Side-chain edits at the interface between a minibinder and peptide deformylase

The starting design was a 73-residue minibinder that lay along an exposed strand of peptide deformylase from the Parcubacteria group, pairing with it through the backbone. All structures and binding effects described here were computed rather than measured, and may be mistaken.

Target sequence: MNIVKYPSPILKKKAKNIKEITKEHVQRIPEMIRTMDANEGIGLAAPQVGISERMIIVKDGEQNLAFFNPRILKKGKAQETEEEGCLSLPGLFTKLRRASQVEVVAQDAKGKPVYVTAKGLSARILQHEIDHLEGKLIINRVSPIARLKLRKQLKAIAKTGSYGHKPPATPQSSS

Starting design: MTEEEIDAIVKRAAEKLGMPEEEVRKRVEKLIKDGFSINIYELDENGKPTKLLYESGPPSYRDIARFRIRRKR

Backbone model:
């Protein structure tokens, strides 16, 4: 799959709730994982691959977790400020304050409801990916002044598809 | 996590990232100290969490790469 880049309209839309999790939805899990892995990501939301539905992948160590229809029930009071990037904003990084703990309800690949607790980096990833389902990017979470400072980067991404980086080295197959 | 597990993660991640093991170890230790986890539970018919289905494993090299030197300047 190809990563959808800012300013594509799908990234601004609220993703649709999945009424029934079908075999087609489940088959997208490995496709989204491959797409995330090929881009060295630790999270991916379906809108980022052109699918306006409430589905996310979260990497946890060596494991890949899929959540359907995720919804944050509760954010802990403690917050942390850390740098975030986004596969749909190549080369752009900005500091964001996020809750350090969250409680999420979702469905697994079998459609069964699950309750998820997360802290630290995992909480940040969940908040980031669920934001995509609400049509929010990291640039929608910064102050107006911070957003203004990012305008050149956003213009470059919109024009050329990336900002301020060497082209990724084409992996030379060392076969 | 045991020291042996940490050593293995550090060695593997350092090779993957092309970074000194000492720097990778600092990042792994910070990640563990700050805490990160994801736990998944069944929900009963009343929406109450019950059985633990999944508990976080050790960090991957990508988790460690995210903790690269955050000074961009």
């Amino acid at each position: 799959m190809n990563i959808v880049k800012y300013p594509s309209p799908i990234l601004k839309k609220k993703a649709k709730n999945i009424k029934e999790i079908t075999k087609e939805h489940v088959q997208r899990i490995p496709e989204m994982i491959r797409t995330m892995d090929a881009n060295e990501g630790i999270g991916l939301a379906a809108p980022q691959v052109g699918i306006s539905e409430r589905m996310i992948i979260v990497k946890d160590g060596e494991q890949n977790l899929a959540f359907f229809n995720p919804r944050i029930l509760k954010k802990g009071k403690a917050q942390e400020t850390e740098e975030e990037g986004c596969l749909s904003l190549p080369g752009l990084f900005t500091k964001l304050r996020r809750a350090s703990q969250v409680e999420v309800v979702a469905q697994d690949a079998k459609g069964k409801p699950v309750y998820v607790t997360a802290k630290g980096l995992s909480a940040r990833i969940l908040q980031h990916e669920i934001d995509h389902l609400e049509g929010k990017l990291i640039i929608n979470r910064v102050s107006p002044i911070a957003r203004l400072k990012l305008r050149k980067q956003l213009k470059a991404i919109a024009k050329t598809g990336s900002y301020g980086h060497k082209p990724p080295a084409t992996p030379q197959s060392s076969s | 996590m045991t020291e042996e597990e940490i050593d293995a993660i550090v060695k593997r991640a350092a090779e993957k990232l092309g970074m000194p093991e000492e720097e990778v170890r600092k990042r792994v230790e910070k990640l563990i100290k700050d805490g990160f986890s994801i736990n998944i539970y069944e929900l009963d018919e009343n929406g109450k969490p019950t059985k633990l289905l999944y508990e976080s494993g050790p960090p991957s090299y990508r988790d460690i790469a995210r903790f690269r030197i955050r000074r961009k300047r």

In the binder's first strand, S37, N39 and Y41 made backbone hydrogen bonds to target K119, T117 and Y115, while binder I38 and I40 covered a hydrophobic patch around target L65, F67 and V116. Binder Y54, in the second strand, hydrogen-bonded to target D60. The basic C-terminal tail made little contact.

In the first round, P49K+A65S was predicted to leave interaction with the target essentially unaffected. The loop lysine rested against target Y115 as the proline had, and position 65, in the binder's third helix, made no lasting contact in either form. The starting design remained the running best.

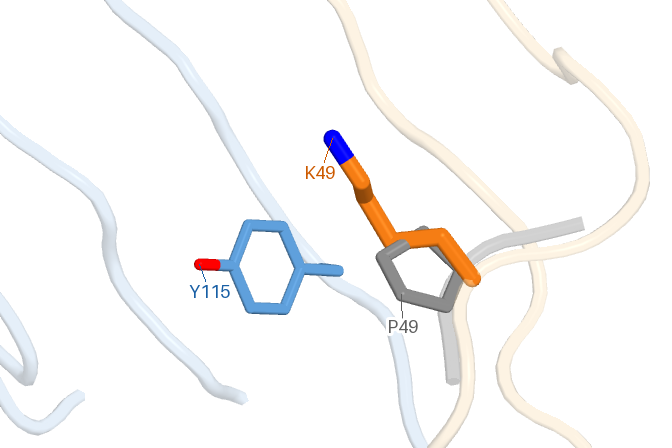
P49K beside target Y115, with the old side chain gray, the new one orange and the target blue. The close-ups each come from a single predicted structure, whose polar contacts are dashed; the description keeps to bonds found in a majority of the models.

The modelled affinity of L43F+G57A was about the same as that of the running best. In a shifted pose, the larger first-strand side chain kept target V114 and Y115 and exchanged P113 for V105, apparently an even hydrophobic trade. The alanine lost only a glancing contact with target D60. Neither edit was kept.

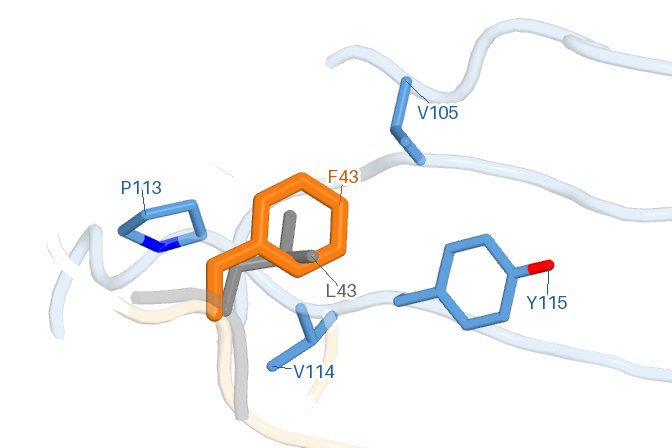
L43F with target V105, P113, V114 and Y115.

Y41V+K72F brought no appreciable change in predicted binding. The valine preserved both the backbone bond and the packing with target Y115. Binder K72 had only grazed target E83 and F93, whereas the phenylalanine settled among target I42, E84, R124, I125 and H128 and made a backbone bond to G85. The pose shifted and binder P49 left target Y115, but the contacts did not explain why so much new packing yielded no gain. The pair was dropped.

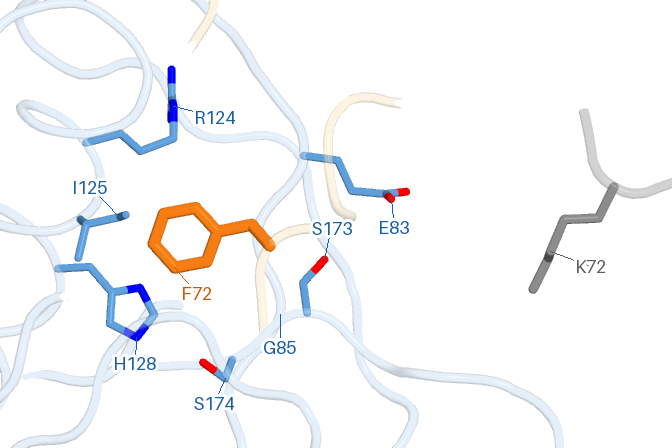
K72F near target G85, R124, I125 and H128, with the old binder laid onto the new pose.

The computed effect of Y54L+P58D on binding was strongly unfavorable, and the variant could not be placed reliably. The tyrosine had bonded to target D60 and lain against Q63 and L65, while the loop proline had only brushed target G61. Leucine lacks the hydroxyl, and an aspartate near target D60 might be repelled, so either edit could have been responsible.

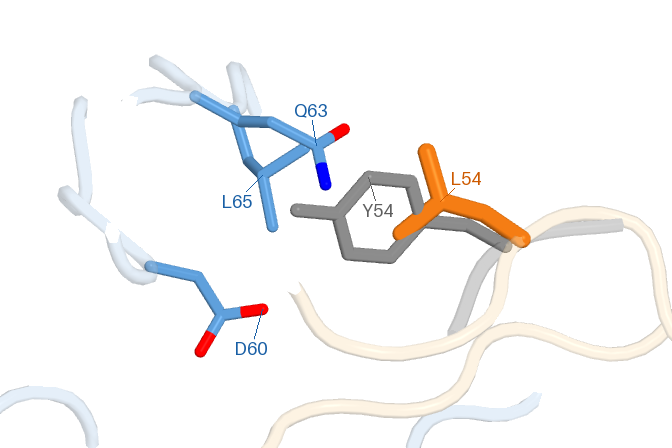
Y54L with target D60, Q63 and L65.

Under L43Y+S60H, interaction with the target was predicted to be heavily disfavored. The tyrosine retained the leucine's partners, target P113, V114 and Y115. The loop histidine replaced the serine's hydrogen bond to the backbone of target G61 with one to E62, and the pose moved. These modest changes did not account for so large a loss.

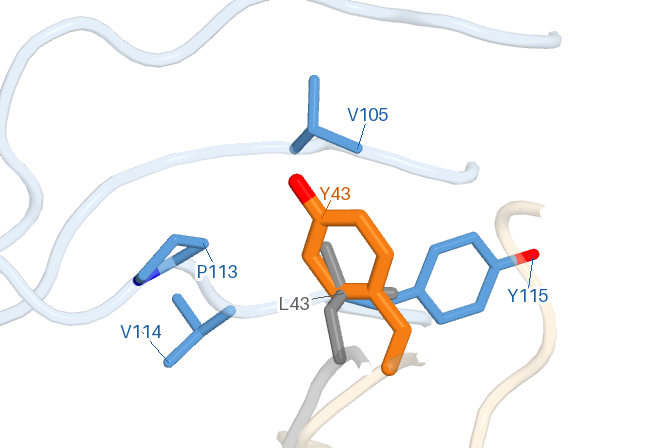
L43Y with target V105, P113, V114 and Y115.

The expected affinity of I40P+K72V was lower than that of the running best. The isoleucine had nestled against target L65, F67, V114 and V116, a patch the proline scarcely reached, and the valine in the tail found no stable partner. Lost hydrophobic packing and proline's poor fit to a strand offered the likelier explanation, although the edits were not separated.

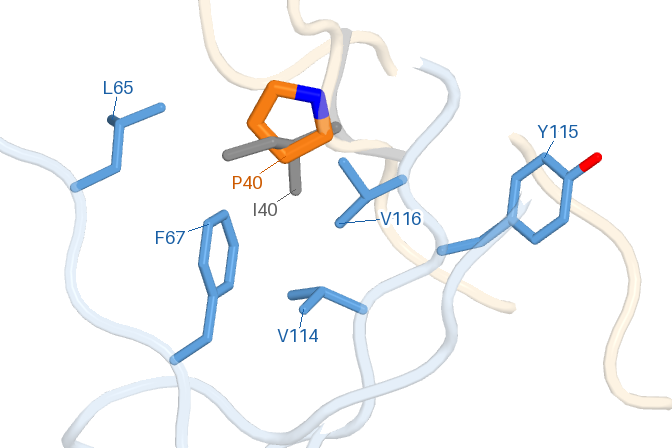
I40P with target L65, F67, V114, Y115 and V116.

P49F+L53Y gave a much worse predicted binder, with no dependable pose. Previously, binder P49 had leaned on target Y115, and binder L53, in the second strand, had skimmed target V114. Two bulky rings may have crowded this end of the sheet, but there were no new contacts from which to judge.

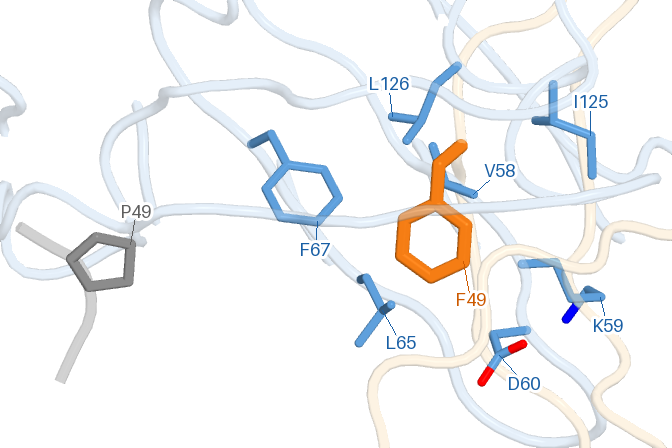
The P49F variant laid onto the earlier design's pose, with target V58, K59, D60, L65, F67, I125 and L126.

For N39R+L43F, the calculated effect on binding was unfavorable. The arginine kept the backbone bond to target T117, and the phenylalanine added target V105 to the leucine's contacts in a shifted pose. Because L43F had been tolerated alongside G57A, suspicion fell on the arginine, though its contacts showed no defect.

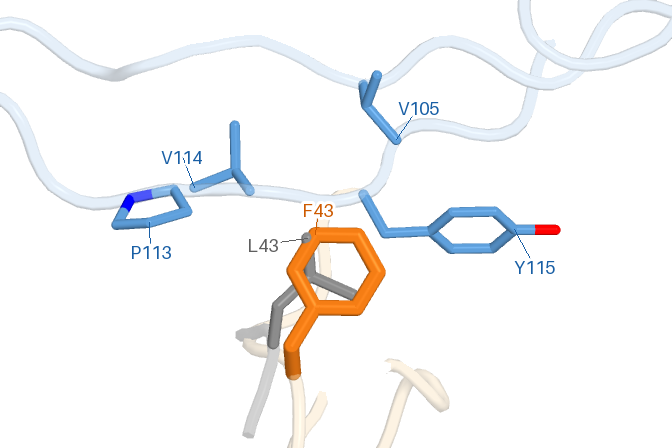
L43F among target V105, P113, V114 and Y115.

With I38T+D63A, the modelled interaction was largely unaffected. The threonine gave up most of the isoleucine's packing, retaining target L65, but hydrogen-bonded to target D60 and S122. In the third helix, the alanine lost the aspartate's contacts with target G61 and L121. The new polar bonds may have offset these losses, and the starting design was still the running best.

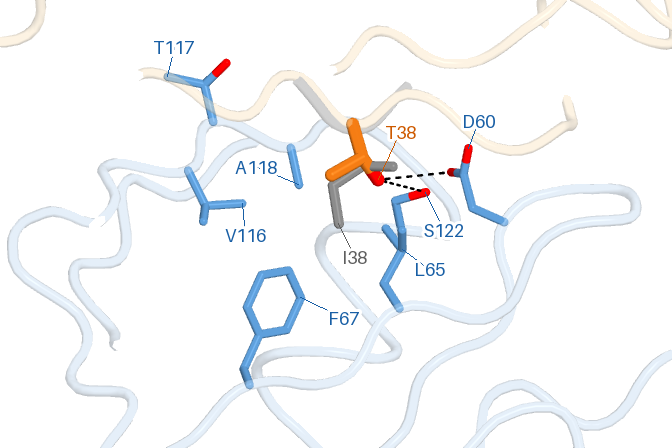
I38T with target D60, L65, F67, V116, A118 and S122.

The predicted affinity of K72R+R73F was far higher than that of the running best, and both edits were carried forward. In a shifted pose, the once loosely engaged position 72 formed a salt bridge with target E40, a backbone bond with I42 and packing with L87 and F93. Binder R73 had lacked a steady partner, but the phenylalanine lodged among target I42, E84, L121, R124, I125 and H128, with backbone bonds to G85 and L87. Binder R71 also gained a backbone bond to target G85. K72F had reached much the same pocket without a net benefit, suggesting that entry from position 73 better aligned the tail, although the new arginine may have contributed too.

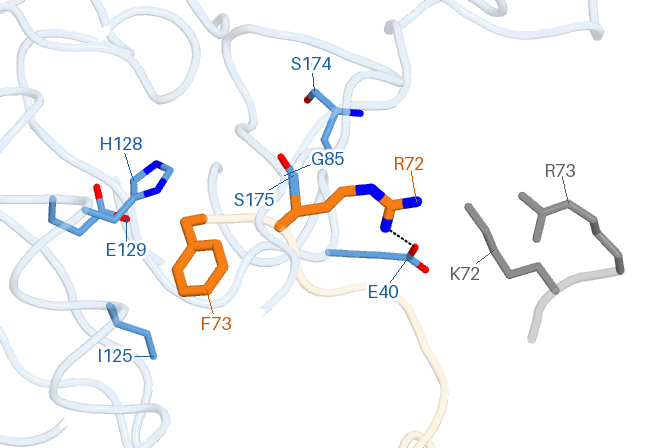
K72R+R73F near target E40, G85, I125, H128 and E129, with the old binder laid onto the new pose.

F36E+Y54R made a worse binder in the prediction. In the new running best, binder F36 lay in a loop against target K59, D60, G61, L121 and I125. The glutamate retained only L121, and binder D34 and G35 lost their backbone bonds to that residue. The arginine formed a salt bridge with target D60 and a hydrogen bond with Q63. A charge beside a hydrophobic leucine, or the loss of the tyrosine ring, may have outweighed these additions.

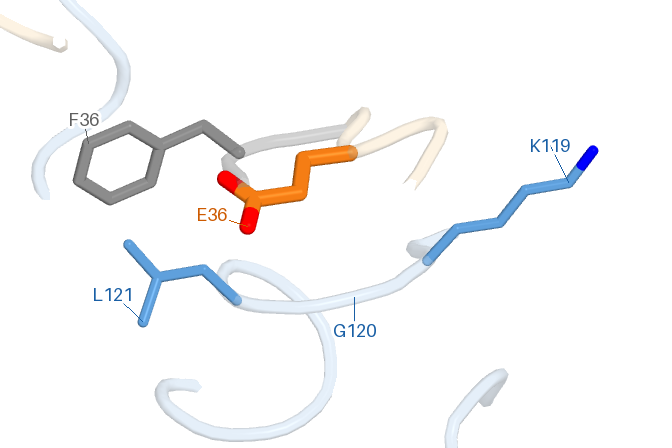
F36E near target K119, G120 and L121, with the old binder laid onto the new pose.

The effect of D63N+R70L on binding was computed to be very unfavorable. The asparagine sat more closely against target G61 than the aspartate had. In the tail, the leucine lost the arginine's salt bridge with target E83 and most of its contact with F93, and binder R71 came away from target I42. A loosened tail was a plausible cause, and new salt bridges elsewhere did not rescue the variant.

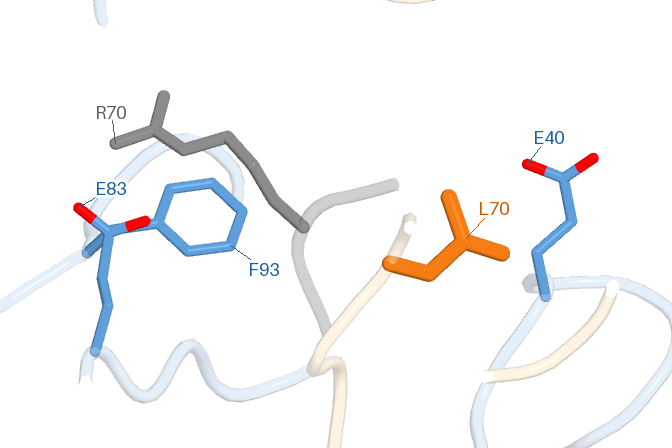
R70L with target E40, E83 and F93.

Under Y54F+R72Y, interaction with the target was expected to be disfavored. The phenylalanine preserved the packing at position 54 but could not hydrogen-bond to target D60. The new tyrosine kept the backbone bond to target I42 and spread over G85, C86, L87, P90 and F93, but forfeited the salt bridge to target E40. Each edit thus removed a polar link to an acidic residue, and either loss could have mattered.

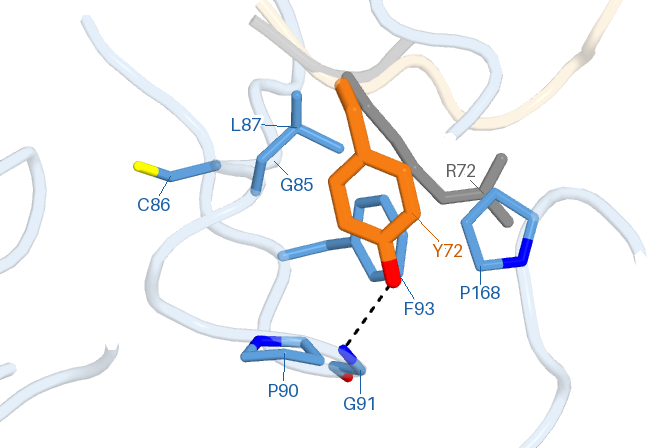
R72Y with target G85, C86, L87, P90, G91 and F93.

Compared with the running best, F36Q+N39Q had a higher modelled affinity, and both edits were kept. Binder Q39 retained the backbone bond to target T117 and added a side-chain hydrogen bond, perhaps owing to its longer reach. Binder Q36 touched only target L121, and binder D34 and G35 again lost their backbone bonds. Since the F36E variant had shared these losses, they were probably not enough to explain its decline. A neutral amide may suit this site better than a carboxylate, but neither glutamine was tested alone.

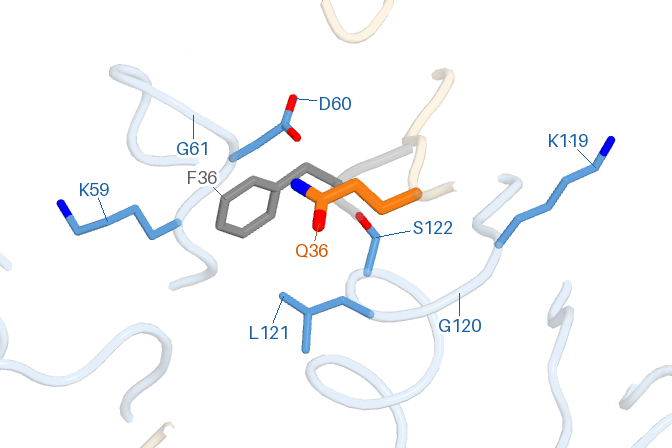
F36Q with target K59, D60, G61, K119, G120, L121 and S122.

S37Q+R62H produced a far weaker predicted binder and was discarded. The glutamine kept the strand's backbone bond to target K119 and added a hydrogen bond to the backbone of L121. In the third helix, the histidine touched target E62 but lost the arginine's hydrogen bond there and its packing against target K59. Binder Q36 and S60 also withdrew from target L121 and G61, respectively. These losses may have outweighed any relief of repulsion from target K59.

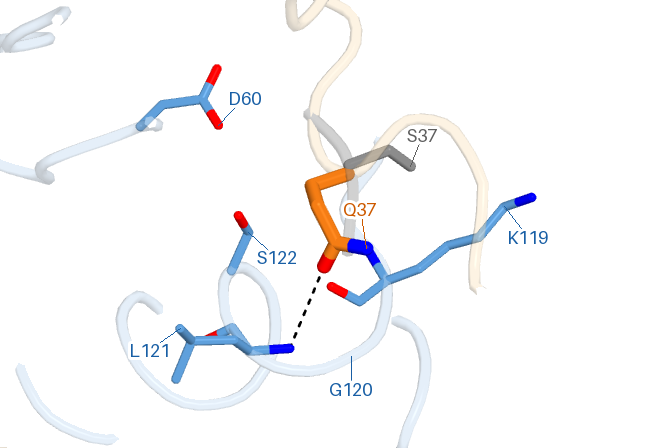
S37Q with target D60, K119, G120, L121 and S122.

The best design overall carried F36Q+N39Q+K72R+R73F. It had a confidently modelled interface and was predicted to bind far better than the starting design.

Final design: MTEEEIDAIVKRAAEKLGMPEEEVRKRVEKLIKDGQSIQIYELDENGKPTKLLYESGPPSYRDIARFRIRRRF

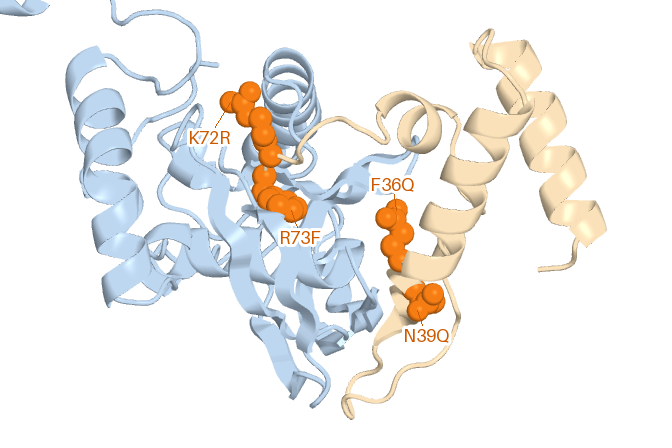
The final complex, with the target pale blue, the binder pale orange and the side chains changed by F36Q+N39Q+K72R+R73F as orange spheres.

Taken together, the predictions favored a binder held by both a paired strand and an anchored tail. Binder residues 37 to 43 supplied the backbone pairing, with hydrophobic I40 against target L65 and F67 and with neutral glutamines at binder positions 36 and 39. Tyrosine at binder position 54 offered both a ring and a hydroxyl for target D60. In the tail, the preferred arrangement placed F73 in the pocket lined by target I42, I125 and H128, with arginines at binder positions 70 and 72. The former paired with target E83, while the latter kept its backbone bond and packing in the final model but not its salt bridge. With the caution that edits always came in pairs, the predictions argued against proline in the pairing strand, a negative charge at position 36, and replacement of binder Y54 or R70. Extra aromatic bulk at binder positions 43, 49 and 53 brought no predicted benefit.